The target is a glycosyltransferase 2-like domain-containing protein from Mucilaginibacter: MMISIIHPTKNRQELSWKTYNEWIRKADSLVGIQYILSVDTDDKINYEQTFLCDVLRMNNNSAIEAINNAAKIAVGDLIIVISDDFSCPEHWDTLLLELLKGKSDFLVKTKDGLQKTLITLPIMDRTYYTRFGYIYHPDYLHMHCDEEMTIVGHMLGRVITLDLSFPHNHYTTGKMAMDAINVKNNSTWAHGQATLDRRSKDNFGIINPLIKKEYILWK

The starting binder is a 124-residue nanobody: QVQLQESGGGLEQAGDSLRLSCAASGLVFRTLEMGWFRQAPGKEREFVAYIIISSGSTYYTNSVKGRFTISRDNAKNTVYLQMNSLKPEDTAVYYCARKALILIPGGEISRTYWGQGTQVTVSS

Predicted starting complex, target first:
């Protein structure tokens, strides 16, 4: 079973290298891993010469486009989306494959040390990805894309919660906007909220959900 | 479809020589680098030798410097690894690697392609 890692990054070769090196070093089966580094065409860093992986360069208008474009070239049976500030346990690939053995059509919730419900490190199989043809809905620019993914996964009854930790480091520097206590109005937050509200009115395009979105508990 | 075909592996005695070939086929926009990696039983795949196609610059892991030579034939889309003064420690499966650019709508992908591998066995 092959695993595709999608790693979007921008102008941060040193941080991206640390993440790449950690995930590759802690894996048991490098032959079974397709690592995709997804970057913008105008990024000046020569990732191709430094990284021993696939490097996708596209004119991305958002982080979500960078992720979704990389997902189109992913061939793995399991797809993982990471960012520069996520860590992994030793043997992460073997652990995931063992815990997910015999399962199909799923979205995984892991422990990130911060969020009980929100999926911040997406892991899904090929069947689940194929339901949509995207990782995150393309109407989002940045904020709230993971909220829709989490709600939809539960509405479909396809979320698997694993007792496996992928710590999210430097929360304040590497996380998309959180449940901000600080009342700060910016177009990214407002646009994301409006997109979420609009799509929620249409049940995120889900016809006959297994679980109504109103029953999905947040914390 | 990009393919890499290794050939020239076999059983040799220590001190002997062997030449590996890797022929590349399939449409790419440009080949950036080609090289050789090897994997001994129970060990991780390790770098052996690499050539940058545009400049001809070559690089070697320390354990093979002075004994192995990578070369290319651009007309045949082929790279060679000349292995002299073979040692039992050189016993491994040798993999050809090609780093190439592929043009896609709206962008490009740099992808590393691997051959199936060829066994080299060096007896003492």
């Amino acid at each position: 079973m092959m695993i595709s890692i999608i790693h979007p990054t921008k102008n941060r070769q040193e941080l991206s290298w640390k993440t790449y090196n950690e995930w590759i070093r802690k894996a048991d089966s490098l032959v079974g891993i397709q690592y995709i580094l997804s970057v913008d065409t105008d990024d000046k860093i020569n990732y191709e010469q430094t990284f021993l992986c696939d490097v996708l360069r596209m004119n991305n208008n958002s982080a979500i486009e960078a992720i979704n474009n990389a997902a189109k070239i992913a061939v793995g049976d399991l797809i993982i989306v990471i960012s520069d500030d996520f860590s992994c346990p030793e043997h992460w690939d073997t652990l995931l494959l063992e815990l997910l053995k015999g399962k199909s059509d799923f979205l995984v919730k892991t422990k990130d040390g911060l969020q009980k419900t929100l999926i911040t490190l997406p892991i899904m199989d090929r069947t689940y990805y194929t339901r949509f043809g995207y990782i995150y809905h393309p109407d989002y620019l940045h904020m709230h894309c993971d909220e829709e993914m989490t709600i939809v996964g539960h509405m479909l009854g396809r979320v698997i919660t694993l007792d496996l930790s992928f710590p999210h480091n430097h929360y304040t520097t590497g996380k998309m906007a959180m449940d901000a206590i600080n009342v700060k109005n910016n177009s990214t937050w407002a646009h994301g909220q409006a997109t979420l509200d609009r799509r929620s009115k249409d049940n995120f395009g889900i016809i006959n959900p297994l679980i109504k979105k109103e029953y999905i508990l947040w914390k | 479809q990009v393919q890499l075909q290794e050939s020239g592996g076999g059983l040799e005695q220590a001190g002997d020589s062997l030449r590996l070939s890797c022929a590349a086929s399939g449409l790419v926009f440009r080949t950036l680098e080609m090289g050789w990696f090897r994997q001994a039983p129970g060990k991780e795949r390790e770098f052996v030798a690499y050539i940058i196609i545009s400049s001809g610059s070559t690089y070697y892991t320390n354990s093979v410097k002075g004994r192995f030579t990578i070369s290319r034939d651009n007309a045949k889309n082929t790279v060679y690894l000349q292995m002299n003064s073979l040692k039992p420690e050189d016993t491994a499966v040798y993999y050809c690697a090609r780093k190439a650019l592929i043009l896609i709508p709206g962008g490009e992908i740099s992808r590393t392609y691997w051959g199936q591998g060829t066994q080299v066995t060096v007896s003492s």

Residues are numbered sequentially along each chain, without an antibody numbering scheme. All structures and outcomes here come from computation, and none has been measured in an assay.

The site on the target runs from Glu48 and Gln49 in a helix, through a loop holding Phe51, Leu52 and Cys53, into a strand from Asp54 to Met58. Asn59 follows the strand, and Ile73 lies on another helix.

The nanobody engages it mainly through CDR3. Its Glu108 and Ser110 form backbone-to-backbone hydrogen bonds with target Arg57 and Val55, respectively, much as neighbouring strands pair in a sheet. Its Ile109 rests against target Ile73, and its Arg111 forms a salt bridge with target Asp54. Binder Lys99 hydrogen bonds to the backbone of target Glu48 and Phe51, while framework Phe37 contacts target Leu52. Each round is compared with the baseline, the best design so far.

Round 1 incorporates G107S+S110D+R111I, which is predicted to reduce affinity sharply. The variant has no reliable pose, so only the old contacts can guide us. In CDR3, Gly107 grazes target Arg57 and Met58, Ser110 sits against target Glu48, and Arg111 pairs with target Asp54. An aspartate at 110 could repel Glu48, and isoleucine cannot form a salt bridge, but this round cannot separate the three mutations. The baseline stays.

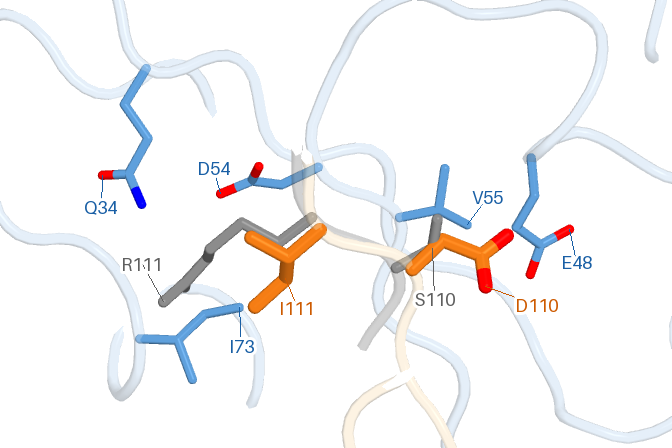
R111I and S110D laid onto the earlier pose near target Glu48, Asp54 and Val55, with old side chains gray, new ones orange and target residues blue. Dashes in these pictures mark polar contacts in a single prediction; some don't hold up in repeat predictions, and the text doesn't count them.

Round 2 tries R111K alone, and it appears neutral for predicted binding. Lysine keeps both the salt bridge and the packing with target Asp54, and binder Ile109 picks up contacts with target Asp54 and Leu56. Either positive side chain seems able to serve this carboxylate. With no gain, Arg111 is kept.

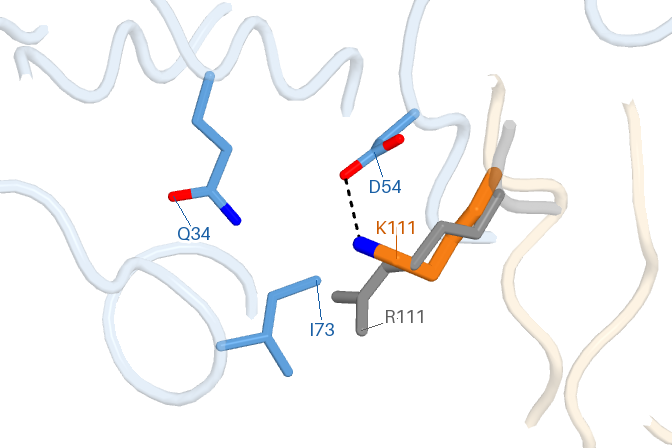
R111K with target Gln34, Asp54 and Ile73.

After G107D in round 3, predicted affinity is greatly reduced, and no dependable pose emerges. Gly107 makes only glancing contact with the target, but it directly precedes the paired stretch of CDR3. Glycine needs little room and can adopt backbone angles that other residues find costly, and either property could matter here. The mutation is dropped.

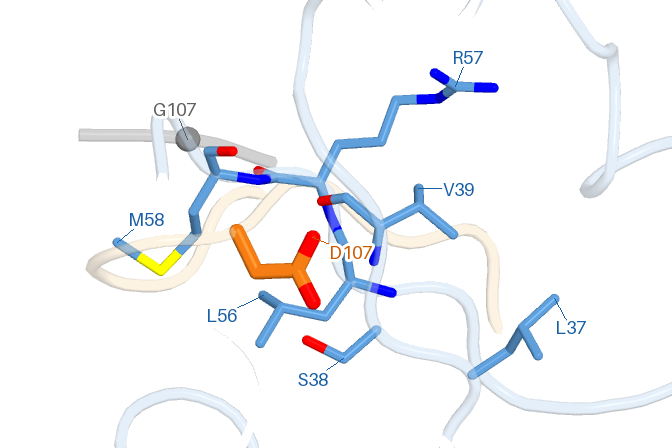
G107D laid onto the earlier pose near target Leu56, Arg57 and Met58.

Round 4 tests V28T, and the modelled comparison with the baseline comes out about even. Neither valine nor the similarly shaped threonine makes a lasting target contact from this CDR1 position. Elsewhere, binder Trp114 gains a contact with target Leu52, without evident benefit. Val28 remains.

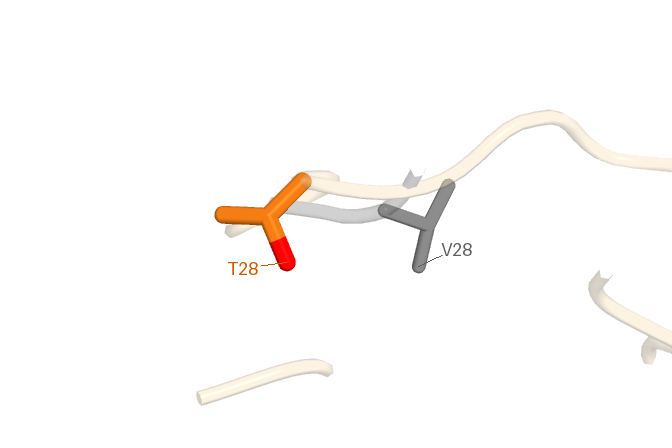
V28T, with the old binder laid onto the new pose and no target residue close enough to draw.

With E108Q in round 5, the nanobody is predicted to rank above the baseline. The backbone hydrogen bond to target Arg57 persists, and binder Ile109 gains contact with target Asp54. Glutamine has nearly the shape of glutamate without its charge. Since the original glutamate shows no salt bridge to Arg57 and target Glu48 is nearby, removing the charge may relieve some repulsion. E108Q enters the baseline.

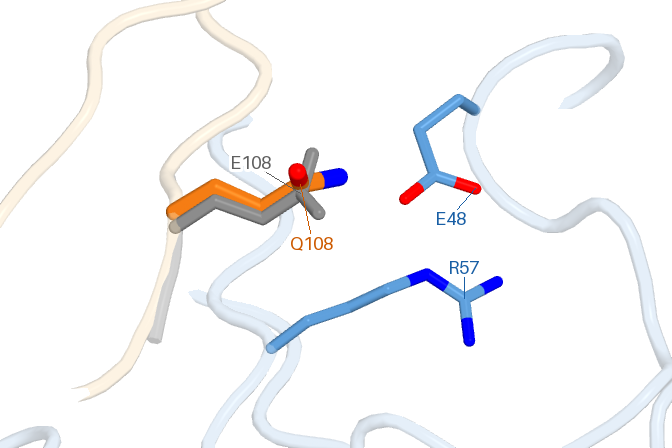
E108Q with target Glu48 and Arg57.

Round 6 incorporates I52S, which is expected to leave affinity essentially unaltered. In CDR2, Ile52 only brushes target Gln49, and the smaller serine makes no consistent contact. That light touch apparently contributes little, and the baseline keeps Ile52.

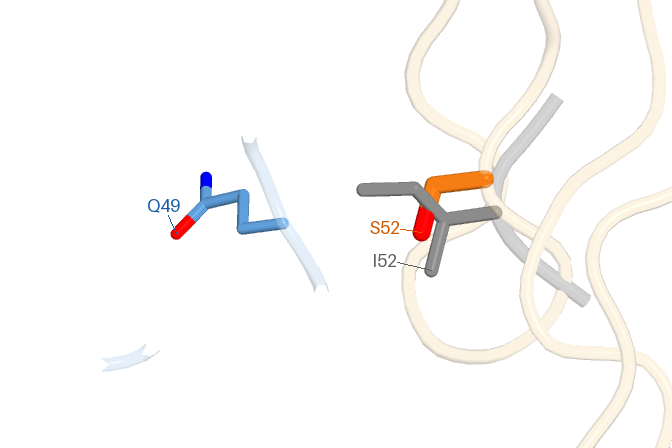
I52S with target Gln49.

Round 7 tries G107W, which appears to compromise predicted binding severely. No trustworthy pose is found. Tryptophan would have to fit a large ring where glycine lies close to target Arg57 and Met58. Aspartate and tryptophan differ greatly in chemistry, yet each is damaging alone, suggesting that the loss of glycine itself is the problem. Gly107 stays.

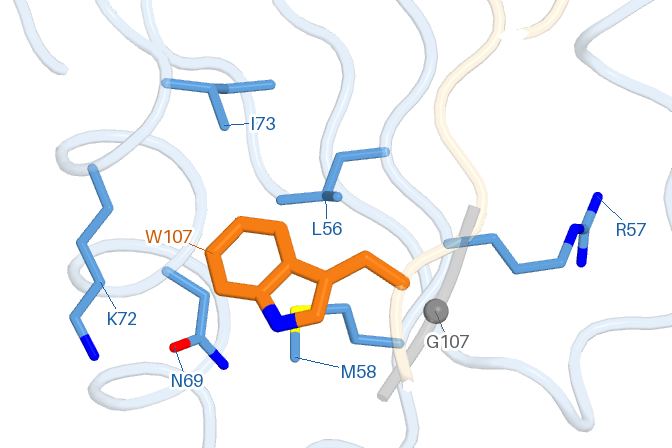
G107W with target Leu56, Arg57, Met58, Asn69, Lys72 and Ile73.

After Q108P in round 8, predicted affinity falls steeply, and the binder cannot be placed with confidence. Gln108 holds target Arg57 through its backbone. Proline has no amide hydrogen to donate, and its ring restricts the chain, so it probably disrupts the strand pairing. Even a backbone contact can limit the choice of side chain. Gln108 is retained.

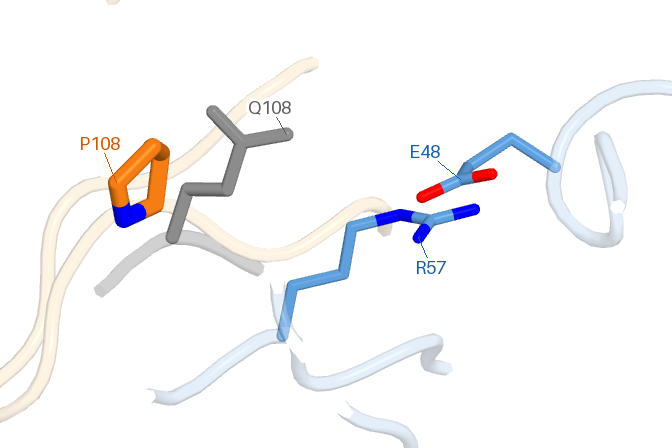
Q108P laid onto the earlier pose near target Glu48 and Arg57.

Round 9 tests Y50N+G107Q+R111Y, and the computed comparison puts it far behind the baseline, with no reliable pose. Tyr50 in CDR2 has no stable target contact to lose, whereas replacing Arg111 gives up the salt bridge to target Asp54. Losing Gly107 could be enough by itself, so the result says little about the other two mutations. None is kept.

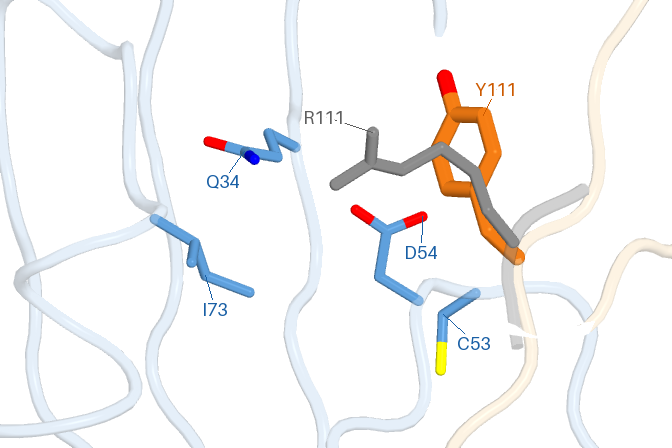
R111Y laid onto the earlier pose near target Gln34, Cys53, Asp54 and Ile73.

With E33I in round 10, the nanobody likely ranks above the baseline in predicted binding. Glu33 in CDR1 only skims target Gln49, but isoleucine packs against both Gln49 and Phe51. Binder Phe37, Tyr50 and Ala97 also gather around target Phe51. In exchange, Phe37 leaves target Leu52, and binder Lys99 loses its hydrogen bonds to the backbone of target Glu48 and Phe51. A nonpolar side chain plausibly suits this aromatic neighbourhood better than a carboxylate, which is costly to bury. E33I is carried forward.

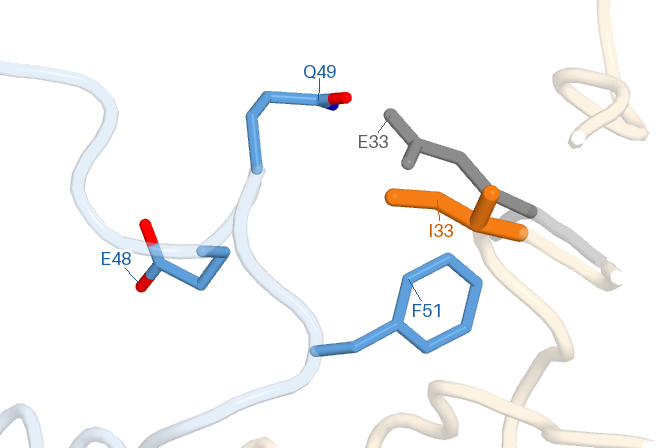
E33I with target Glu48, Gln49 and Phe51.

Round 11 incorporates G35R+Q108T+R111H, which is predicted to boost affinity. Where Gly35 in CDR1 hardly reaches target Phe51, arginine hydrogen bonds to the backbone of target Gln49 and lies against Leu52. Thr108 preserves the backbone bond to target Arg57, and its branched side chain is of a kind that favors strands. His111 stays against target Asp54, with a hydrogen bond replacing the salt bridge.

The surrounding contacts shift too. Binder Ile33, Phe37 and Tyr50 release target Phe51, Phe37 returns to target Leu52, Lys99 regains its bond to the Phe51 backbone, and Ile109 picks up target Asp54. The reach of Arg35 is an appealing explanation, but no variant isolates it. All three mutations join the baseline.

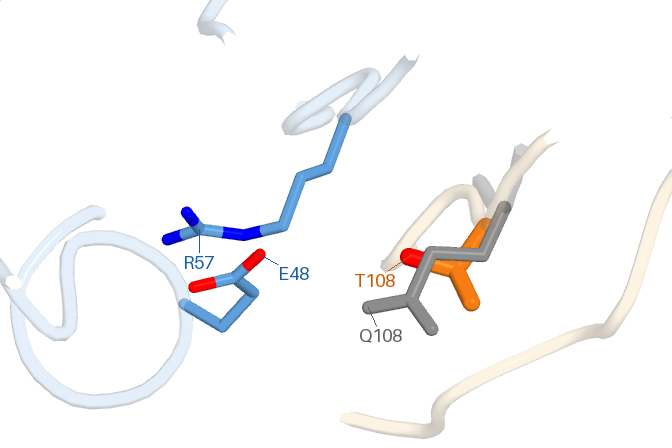
Q108T with target Glu48 and Arg57.

Round 12 tries I33R+I109G+H111R, which appears to weaken predicted binding drastically and leaves no credible pose. Arg33 puts a long, charged group where isoleucine meets target Gln49. Gly109 removes the side chain that touches target Asp54 and Ile73, and may loosen the paired strand. Arginine at 111 is compatible with earlier baselines, so suspicion falls mainly on the other two changes, though neither is tested alone. The baseline stands.

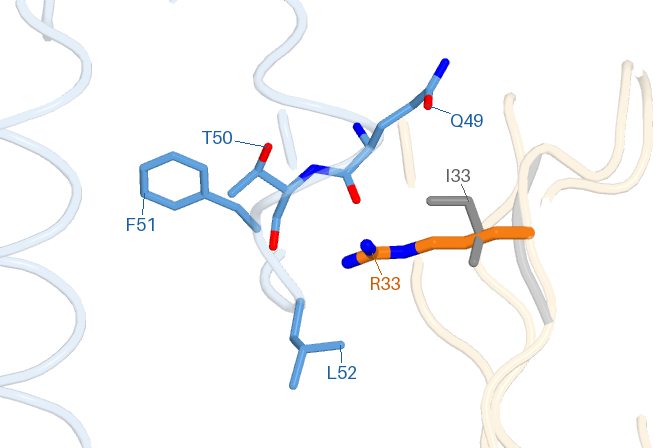
I33R laid onto the earlier pose near target Gln49, Thr50, Phe51 and Leu52.

After P105A in round 13, predicted affinity is about the same. Proline and alanine both make only marginal contact with target Met58, so this part of CDR3 seems not to depend on the proline ring. Pro105 is left in place.

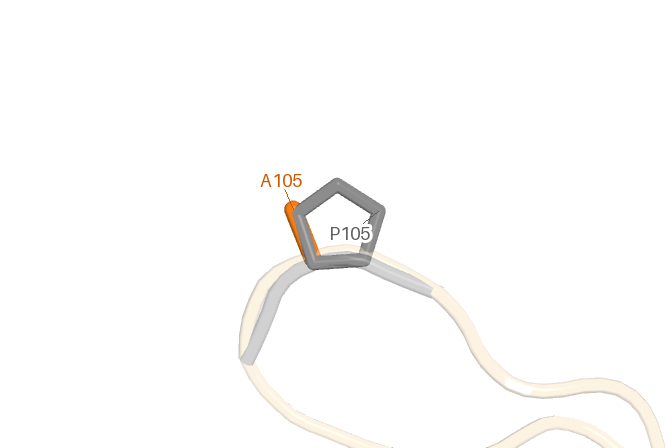
P105A, with no target residue close enough to draw.

Round 14 tests Y50E+I52H+I109V, and the modelled comparison favors it over the baseline. His52 packs against target Gln49, which isoleucine only grazes. Glu50, like the tyrosine it replaces, has no persistent target contact. Val109 keeps the contact with target Asp54 but gives up Ile73, while remaining branched and suited to a strand. The histidine ring may fit better against the glutamine, but the credit cannot be divided. All three are carried forward.

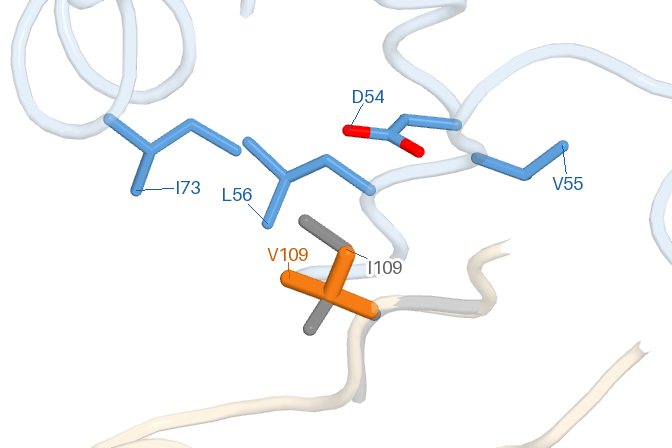
I109V with target Asp54, Val55, Leu56 and Ile73.

With L32F+G106S+T108N in round 15, the nanobody is predicted to rank far below the baseline. Phe32 in CDR1 still contacts target Glu48, Ser106 skims target Arg57, Met58 and Asn59 as glycine does, and Asn108 keeps the backbone bond to Arg57. Binder Lys99 gains packing with target Glu48, while Arg35 loses its contact with target Leu52. These modest shifts do not explain so large a drop. The mutations are discarded.

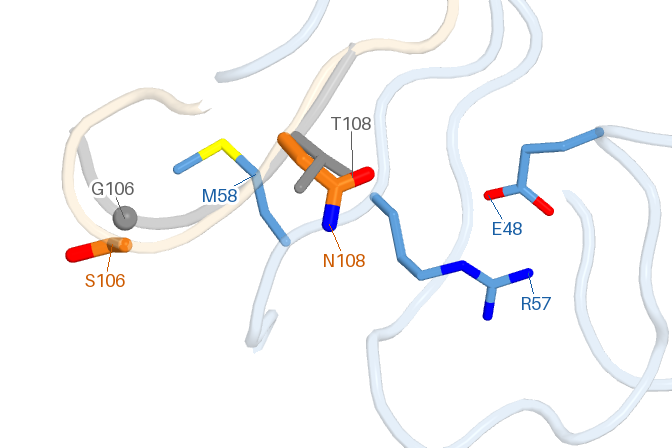
T108N and G106S with target Glu48, Arg57 and Met58.

The best design overall is the one from round 14. It carries E33I+G35R+Y50E+I52H+E108T+I109V+R111H, has a confidently modelled interface, and is predicted to bind far better than the start.

Its sequence is: QVQLQESGGGLEQAGDSLRLSCAASGLVFRTLIMRWFRQAPGKEREFVAEIHISSGSTYYTNSVKGRFTISRDNAKNTVYLQMNSLKPEDTAVYYCARKALILIPGGTVSHTYWGQGTQVTVSS

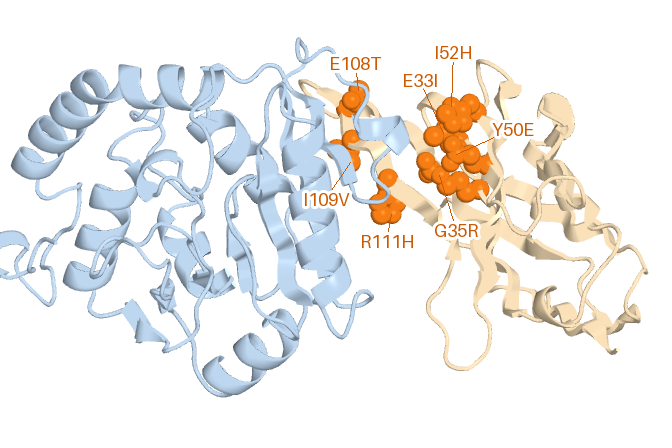
The whole final complex, with the target pale blue, the binder pale orange and side chains that differ from the start as orange spheres.

Against this target, the predictions favor a CDR3 that pairs with the target strand, with binder positions 108 and 110 bonded to the backbone of target Arg57 and Val55. Position 108 does well with uncharged glutamine or threonine, position 109 with isoleucine or valine, and position 110 keeps its small serine beside target Glu48. Position 111 suits a hydrogen bond donor for target Asp54, such as arginine, lysine or histidine, and a salt bridge seems optional.

Along the target's helix and loop, the favored design places Leu32 against Glu48, nonpolar Ile33 and the ring of His52 against Gln49, and Arg35 and Phe37 against Leu52. Binder Arg35, Lys99 and Thr112 supply hydrogen bonds to the target backbone between Glu48 and Cys53. The tested changes at binder positions 28 and 105 matter little.

The clearest things to avoid, by these predictions, are replacing binder Gly107 and putting proline at 108. Arginine at 33, glycine at 109, aspartate at 110, isoleucine or tyrosine at 111, and the set L32F+G106S+T108N also call for caution, although they fare poorly only as parts of combinations and their individual effects are unknown.